# Antibody Fv design against FliS

The target is the flagellar secretion chaperone FliS from Betaproteobacteria.

Target sequence: MYAATMFTPRRPGHHGAAGYQATGMEIQVAGADAHRLVSLLFEGFESSVADAQGAIIARDVDRKCRAITRAIRIVDEGLRAHLNMKAGGALAQDLAELYAYIVKRLTLANARNDSEMLAECKRLMQPLHEAWVAIGQQDQAR

Starting design, numbered sequentially along each chain: VH: EVQLVESGGGLVQPGGSLRLSCAASGFTFNSYFMVWVRQAPGKGLEWVAFINLDGSEIYYADTMKGRFTISRDNSKNTLYLQMNSLRAEDTAVYYCTRRGPPSLNYTVWGQGTLVTVSS VL: DIQMTQSPSSLSASVGDRVTITCSASSSIYSVYWYQQKPGKSPKPWIYRTSNLESGVPSRFSGSGSGTDFTLTISSLQPEDFATYYCQHGTFPTSTFGQGTKVEIK

Structure prediction before any mutation:
């Protein structure tokens, strides 16, 4: 069963950045809107890719594969699942295309053990995260 | 100011070669996909070639495949198009443009450089 | 592998007219981009993600649509609006442009 929750590492609370972010997301989901939920998915992605880069440096293949698999799952099952939460899908097709590209690059980076491809994925995701935050600020200004 | 400036166009015989350059300034060049688009006189816009952020993923329109080579030098903020085996139908204004993220539109365009393939 | 068809290919209109340009996709898409191009100039981004005006685009322009059918509308045509308008669908990594719609003064 691949049913780890999309954006929670399974080690509660005492994991470094990944554990803290997952715990923070769960608390904030209880009191936060859907916009904040998606922001936490972006943070989980960044954390998972950083973990994969660390695993490449440590030559820990199992850790790398788990981290990249989690990053892929955050994109495919988390971020793509929330595309329809943004009214009208006007952004959704662009995001869907970019997410599919990122998943392909993550898969290739895993096969090639390529930290530079992981860095590309982070650079691509950063403007998508920033665009999402800007939409939330626009909504709040109403 | 965000700018793209193409150069290297000119008159060339069929079968000849040209190398186009596109100088980028005012933005973080290695964070964007780069694209060549062309426009034959009196015609519409046609996608030519795409290159990703580090140059490891490249795609061409079918009619240019094998004849054109896109490349980039991120240390010089420059995009290139090497065009070989030129044909009369390659006569066009060639634009360089950047493509997101986050949008998939072509956000910044150069002024274009004219390539004329004529005997 | 989505084809974009613009209609009409050209139109003549008077200042003050309401102008509508359509862009039809061969299969369902979520959004299109519009570009304005004047003779001798490069295309300018005009409308992004179907309905959002680029900076500096006058409010008389609007975009709408979903599925396979998208429109660009000019509510009251002005002399500076005479240009060719292109729609674009962002198939990644490639792109598909419509053939263009030329808006001319009557």
């Amino acid at each position: 069963m691949y049913a780890a929750t999309m954006f929670t590492p399974r080690r509660p609370g005492h994991h470094g950045a990944a554990g803290y972010q997952a715990t923070g997301m769960e608390i904030q989901v209880a009191g936060a809107d859907a916009h904040r939920l998606v922001s936490l998915l972006f943070e989980g992605f960044e954390s998972s890719v950083a973990d994969a880069q660390g695993a490449i440096i440590a030559r820990d293949v199992d850790r790398k594969c788990r981290a990249i698999t989690r990053a892929i799952r955050i994109v495919d099952e988390g971020l793509r699942a929330h595309l329809n939460m943004k009214a009208g899908g006007a952004l959704a097709q662009d995001l869907a295309e970019l997410y599919a590209y990122i998943v392909k690059r993550l898969t290739l980076a895993n096969a090639r053990n390529d930290s530079e491809m992981l860095a590309e994925c982070k650079r691509l995701m950063q403007p998508l995260h920033e665009a999402w935050v800007a939409i939330g600020q626009q909504d709040q200004a109403r | 100011e965000v700018q793209l400036v193409e150069s290297g166009g000119g008159l060339v015989q069929p079968g000849g070669s040209l190398r186009l350059s596109c100088a980028a300034s005012g933005f973080t060049f290695n964070s964007y996909f780069m694209v060549w688009v062309r426009q034959a006189p009196g015609k519409g816009l046609e996608w030519v070639a795409f290159i990703n952020l580090d140059g490891s993923e490249i795609y061409y329109a079918d009619t240019m495949k094998g004849r054109f080579t896109i490349s980039r030098d991120n240390s010089k903020n420059t995009l290139y198009l090497q065009m070989n085996s030129l044909r009369a139908e390659d006569t066009a204004v060639y634009y360089c443009t950047r493509r997101g993220p986050p949008s998939l539109n072509y956000t910044v365009w150069g002024q274009g450089t004219l390539v004329t393939v004529s005997s | 592998d989505i084809q974009m068809t613009q209609s009409p290919s050209s139109l003549s209109a008077s200042v003050g007219d309401r102008v509508t340009i359509t862009c039809s996709a061969s299969s369902s898409i979520y959004s299109v981009y519009w570009y304005q191009q004047k003779p001798g100039k490069s295309p300018k981004p005009w409308i992004y993600r179907t309905s959002n005006l680029e900076s500096g685009v006058p409010s008389r322009f609007s975009g709408s649509g979903s599925g396979t059918d998208f429109t660009l509308t000019i509510s009251s045509l002005q002399p500076e609006d005479f240009a060719t308008y292109y729609c674009q669908h962002g198939t990644f990594p490639t792109s598909t442009f419509g053939q263009g719609t030329k808006v001319e003064i009557k």

All structures and binding outcomes here are computed predictions rather than measurements.

1. After a change of P to A at VH position 101, the binder shows a large predicted loss in affinity relative to the starting design. This CDR-H3 proline rests against target L124 and P127, whereas the alanine variant cannot be placed reliably. Alanine is more flexible, so the proline may be holding the loop in shape. The start remains the working design.

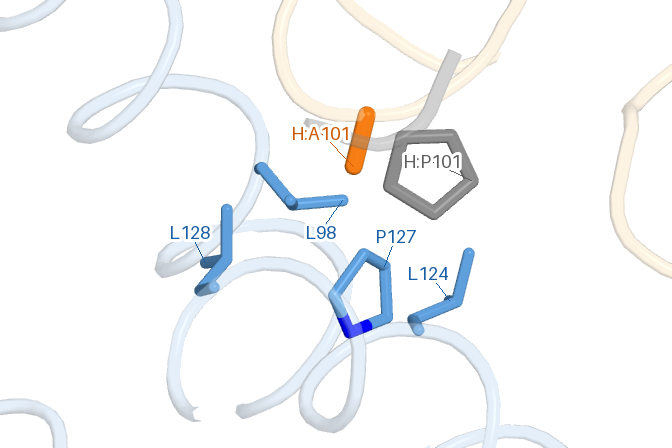
P to A at VH 101, with the old side chain gray, the new one orange, and target L98, L124, P127 and L128 blue. Throughout, dashed lines are the polar contacts of just the one model drawn; only those that persist from model to model count as bonds in the text.

2. The variant with N to D at VH position 30 and L to I at VH position 53 is severely impaired in predicted binding. VH N30 only grazes target R123, while VH L53 lies against target E120 and L124. No dependable binding mode emerges for the variant, and neither change can be blamed alone. Both are dropped.

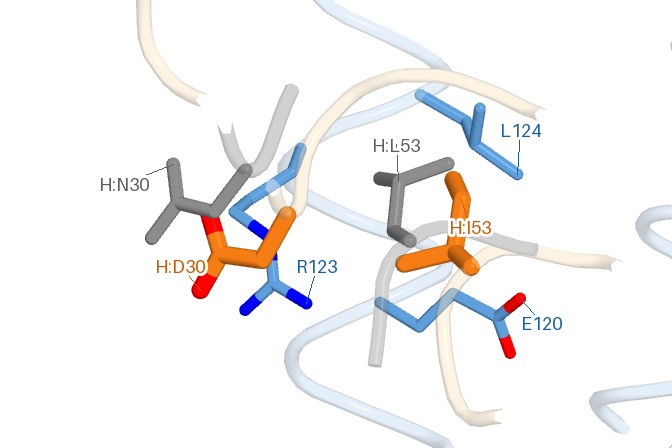
N to D at VH 30 and L to I at VH 53, with target E120, R123 and L124.

3. Against the working design, S to D at VH position 56 is predicted to win on binding. The CDR-H2 serine's hydrogen bond to target R105 becomes a salt bridge, and nearby VH D54 gains one with target R123. A carboxylate probably suits the positive arginine better than a neutral hydroxyl does. The change is carried forward.

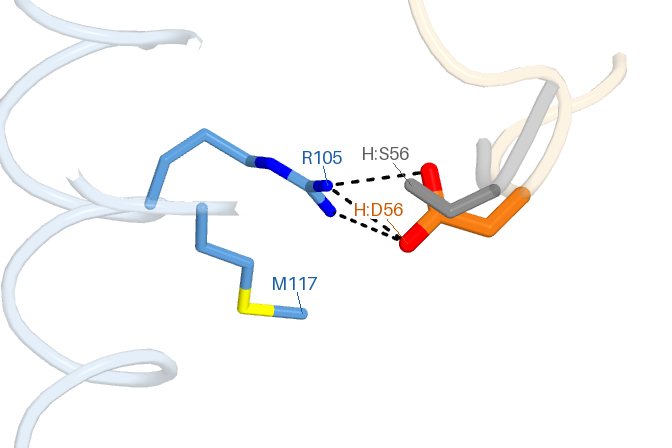
S to D at VH 56, with target R105 and M117.

4. After L to Q at VH position 53 and E to V at VH position 57, computed affinity falls sharply. VH 53 leaves target E120 and L124 for P127, and VH 57 trades salt bridges with target K104 and R105 for contact with R123. The binder shifts, and VH N52 loses its hydrogen bond to target Y101. Losing either the nonpolar contact or the charge pairing could be responsible. Neither change is kept.

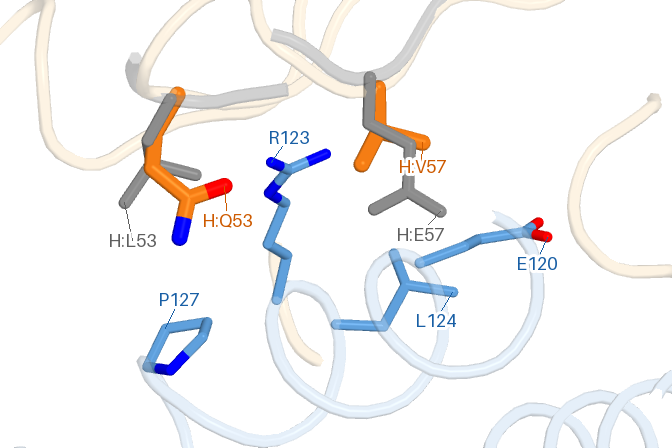
L to Q at VH 53 and E to V at VH 57, with the old binder overlaid on the new pose beside target E120, R123, L124 and P127.

5. With L to M at VH position 53 and P to N at VH position 102, modelled binding is badly impaired. In the working design, the leucine meets target E120 and L124 and the proline meets target L128. The variant has no trustworthy placement, so its contacts cannot show which change does the damage. Both are discarded.

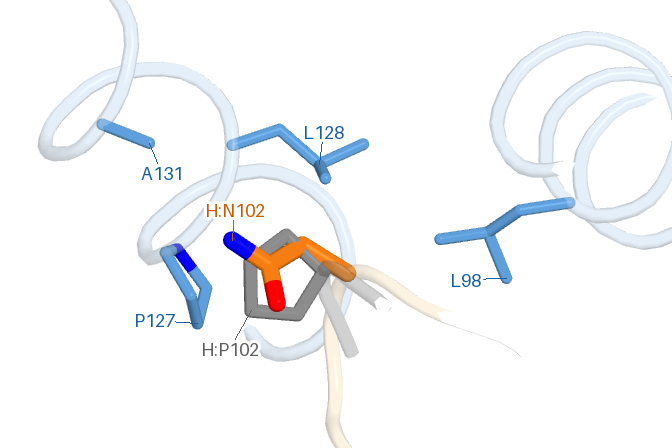
P to N at VH 102, with target L98, P127, L128 and A131.

6. Y to N at VL position 30 with F to L at VL position 92 is predicted to tie with the working design. VL 30 goes from leaning on target Q93 to forming a backbone hydrogen bond with it. VL L92 keeps the phenylalanine's contacts with target E97 and Y101, adding L98 and a backbone hydrogen bond to E97. Elsewhere, VH E57 gains a hydrogen bond to target Y101 and VH F33 loses target L98. The exchanges appear to balance, and the pair is not adopted.

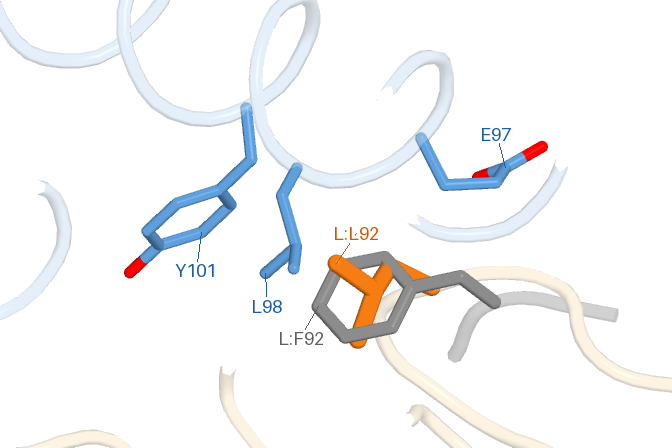
F to L at VL 92, with target E97, L98 and Y101.

7. After D to I at VH position 54 and Y to R at VL position 30, the binder shows a predicted gain in affinity. VH D54 pairs with target R123 but sits near the like-charged target E120. Isoleucine gives up that salt bridge and settles against target E116, M117 and E120, plausibly relieving repulsion while adding nonpolar contact. VL R30 only brushes target Q93, A96 and E97, where the tyrosine rests on Q93, and VH S103 gains a hydrogen bond to target D94. The two effects cannot be separated, and both changes join the working design.

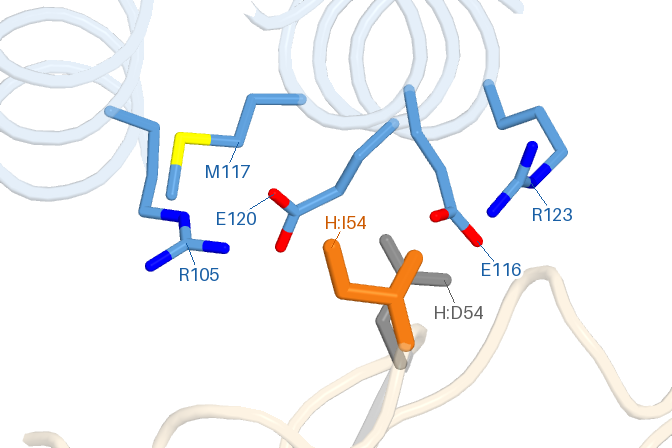
D to I at VH 54, with target E116, M117, E120 and R123.

8. The variant with N to H at VH position 52 and P to V at VH position 101 is greatly impaired in computed binding. Histidine preserves the hydrogen bond to target Y101 and also presses against that residue. Valine only skims target L98 and L124, whereas proline fits against target L124, P127 and L128. The VH E57 salt bridge to target K104 and the VH S103 bond to target D94 also disappear. As in round 1, an altered CDR-H3 shape is a plausible cause, though the histidine may contribute. Both changes are dropped.

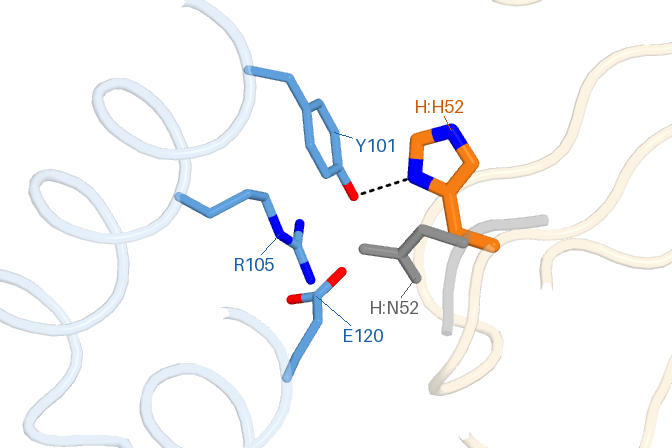
N to H at VH 52, with target Y101, R105 and E120.

9. Against the working design, T to G at VH position 107 likely ties on predicted binding. Neither residue makes lasting contact with the target from this CDR-H3 position, which may explain the tolerance. Threonine stays.

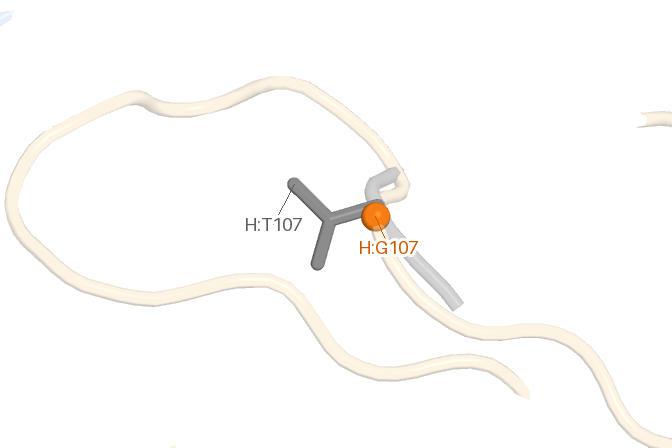
T to G at VH 107, with no target residue near enough to draw.

10. After N to E at VH position 30 and P to W at VH position 102, expected affinity is on a par with the working design. Both residues at VH 30 touch target R123 and form a backbone hydrogen bond with it. At VH 102, proline contacts target L91 and A131, while tryptophan covers target L95, P127, L128 and A131. Losses nearby may offset that broader coverage, as VH F33, P101 and S103 let go of target L98, L124 and D94, respectively. Neither change is kept.

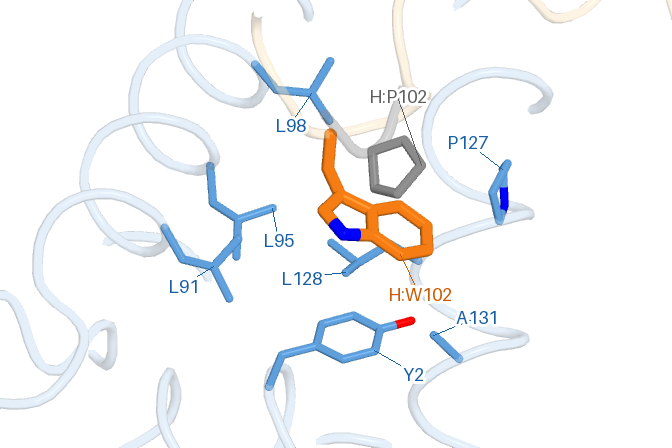
P to W at VH 102, with target L91, L95, P127, L128 and A131.

11. With P to I at VH position 102 and L to P at VH position 104, predicted binding is improved. VH 102 moves from target L91 and A131 to D94, L95 and L128, where a branched nonpolar side chain should suit the leucines. VH P104 hardly reaches target D94, giving up the leucine's backbone hydrogen bond there and its contacts with target E97 and L98. Meanwhile, VL R30 gains a salt bridge to target D94 and contact with target A90 and Q93. The benefit may come from the whole rearrangement, and both changes are carried forward.

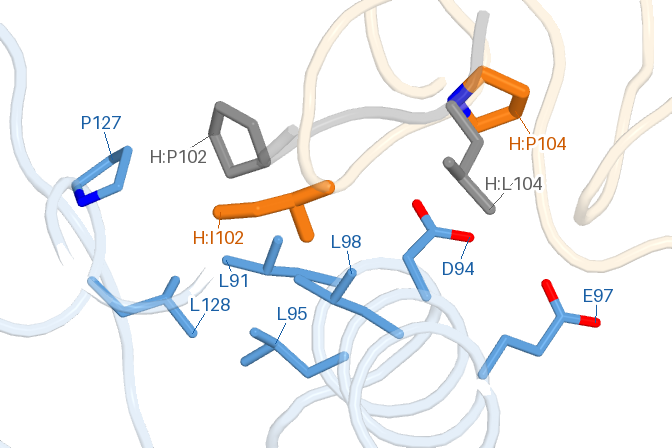
P to I at VH 102 and L to P at VH 104, with target D94, L95, E97, L98 and L128.

12. L to F at VH position 53 with D to R at VH position 56 is predicted to lose heavily to the working design. The leucine sits on target E120 and L124 and the aspartate pairs with target R105, but the variant finds no convincing position. The new arginine probably repels target R105, and the phenylalanine may be too bulky. Both are rejected.

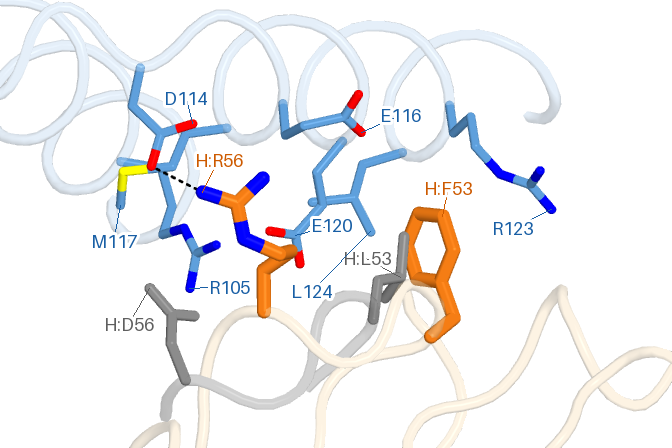
L to F at VH 53 and D to R at VH 56, with target R105, M117, E120 and L124.

13. After S to A at VH position 31 and Y to F at VL position 48, computed affinity is about level with the working design. VH 31 only grazes target R123 either way, and VL 48, in the framework, has no stable target contact in either form. Both hydroxyls seem dispensable, but the changes are not adopted.

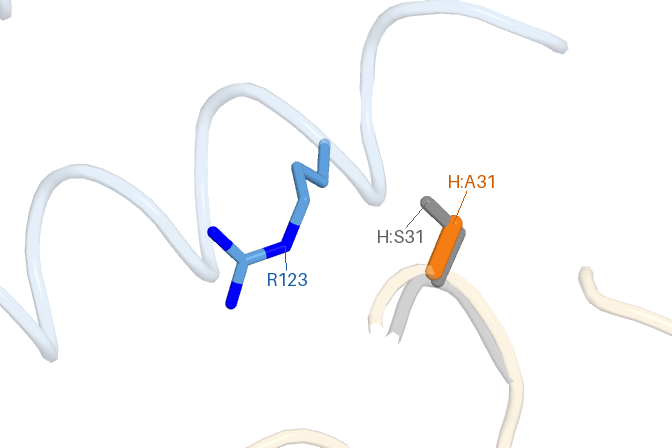
S to A at VH 31, with target R123.

14. The variant with E to I at VL position 54 is essentially unchanged in predicted binding. This CDR-L2 position has no consistent partner on the target before or after, so its charge probably matters little. Glutamate stays.

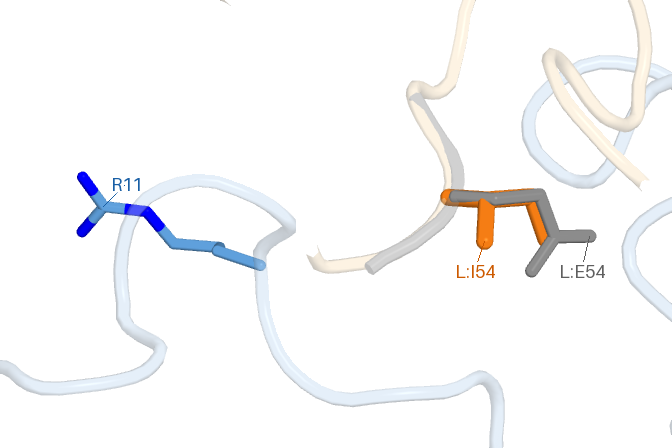
E to I at VL 54, with target R11.

The best design overall comes from round 11, with a confidently modelled interface and far better predicted binding than the start. It carries D to I at VH 54, S to D at VH 56, P to I at VH 102, L to P at VH 104 and Y to R at VL 30.

Final design: VH: EVQLVESGGGLVQPGGSLRLSCAASGFTFNSYFMVWVRQAPGKGLEWVAFINLIGDEIYYADTMKGRFTISRDNSKNTLYLQMNSLRAEDTAVYYCTRRGPISPNYTVWGQGTLVTVSS VL: DIQMTQSPSSLSASVGDRVTITCSASSSIRSVYWYQQKPGKSPKPWIYRTSNLESGVPSRFSGSGSGTDFTLTISSLQPEDFATYYCQHGTFPTSTFGQGTKVEIK

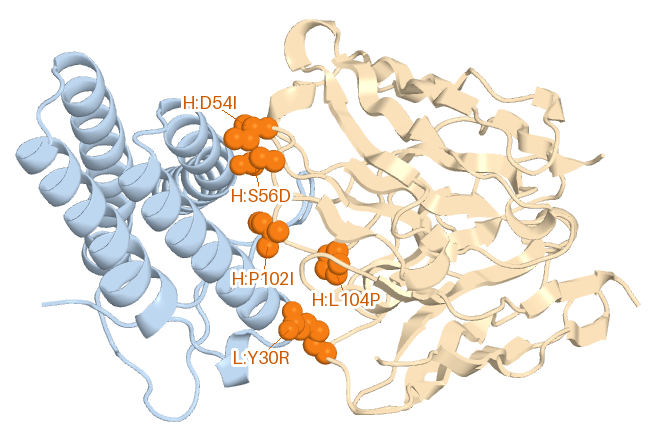
The final complex, with the target pale blue, the binder pale orange, and side chains that differ from the start as orange spheres.

The predictions favor a binder that complements the charged patches on these FliS helices. Acidic VH D56 and E57 meet the basic patch of target K104 and R105, while basic VL R30 pairs with target D94 and E97. Aliphatic side chains are favored at VH 53 against target E120 and L124, at VH 54 against target E116, M117 and E120, and at VH 102 against target L95 and L128. Among these preferences, only VH D56 is tested alone. Aromatic VH F33 and VL F92 contact target Y101, and hydrogen bonds link VH N52 to target Y101 and VH S103 to target D94.

The predictions also favor keeping VH P101 and L53. Every variant replacing either fares far worse, although VH L53 always changes alongside another residue. They argue against a positive charge at VH 56, removal of the acid at VH 57, and possibly an acid beside target E120. The changes tried at positions with little or no target contact before and after bring no predicted benefit.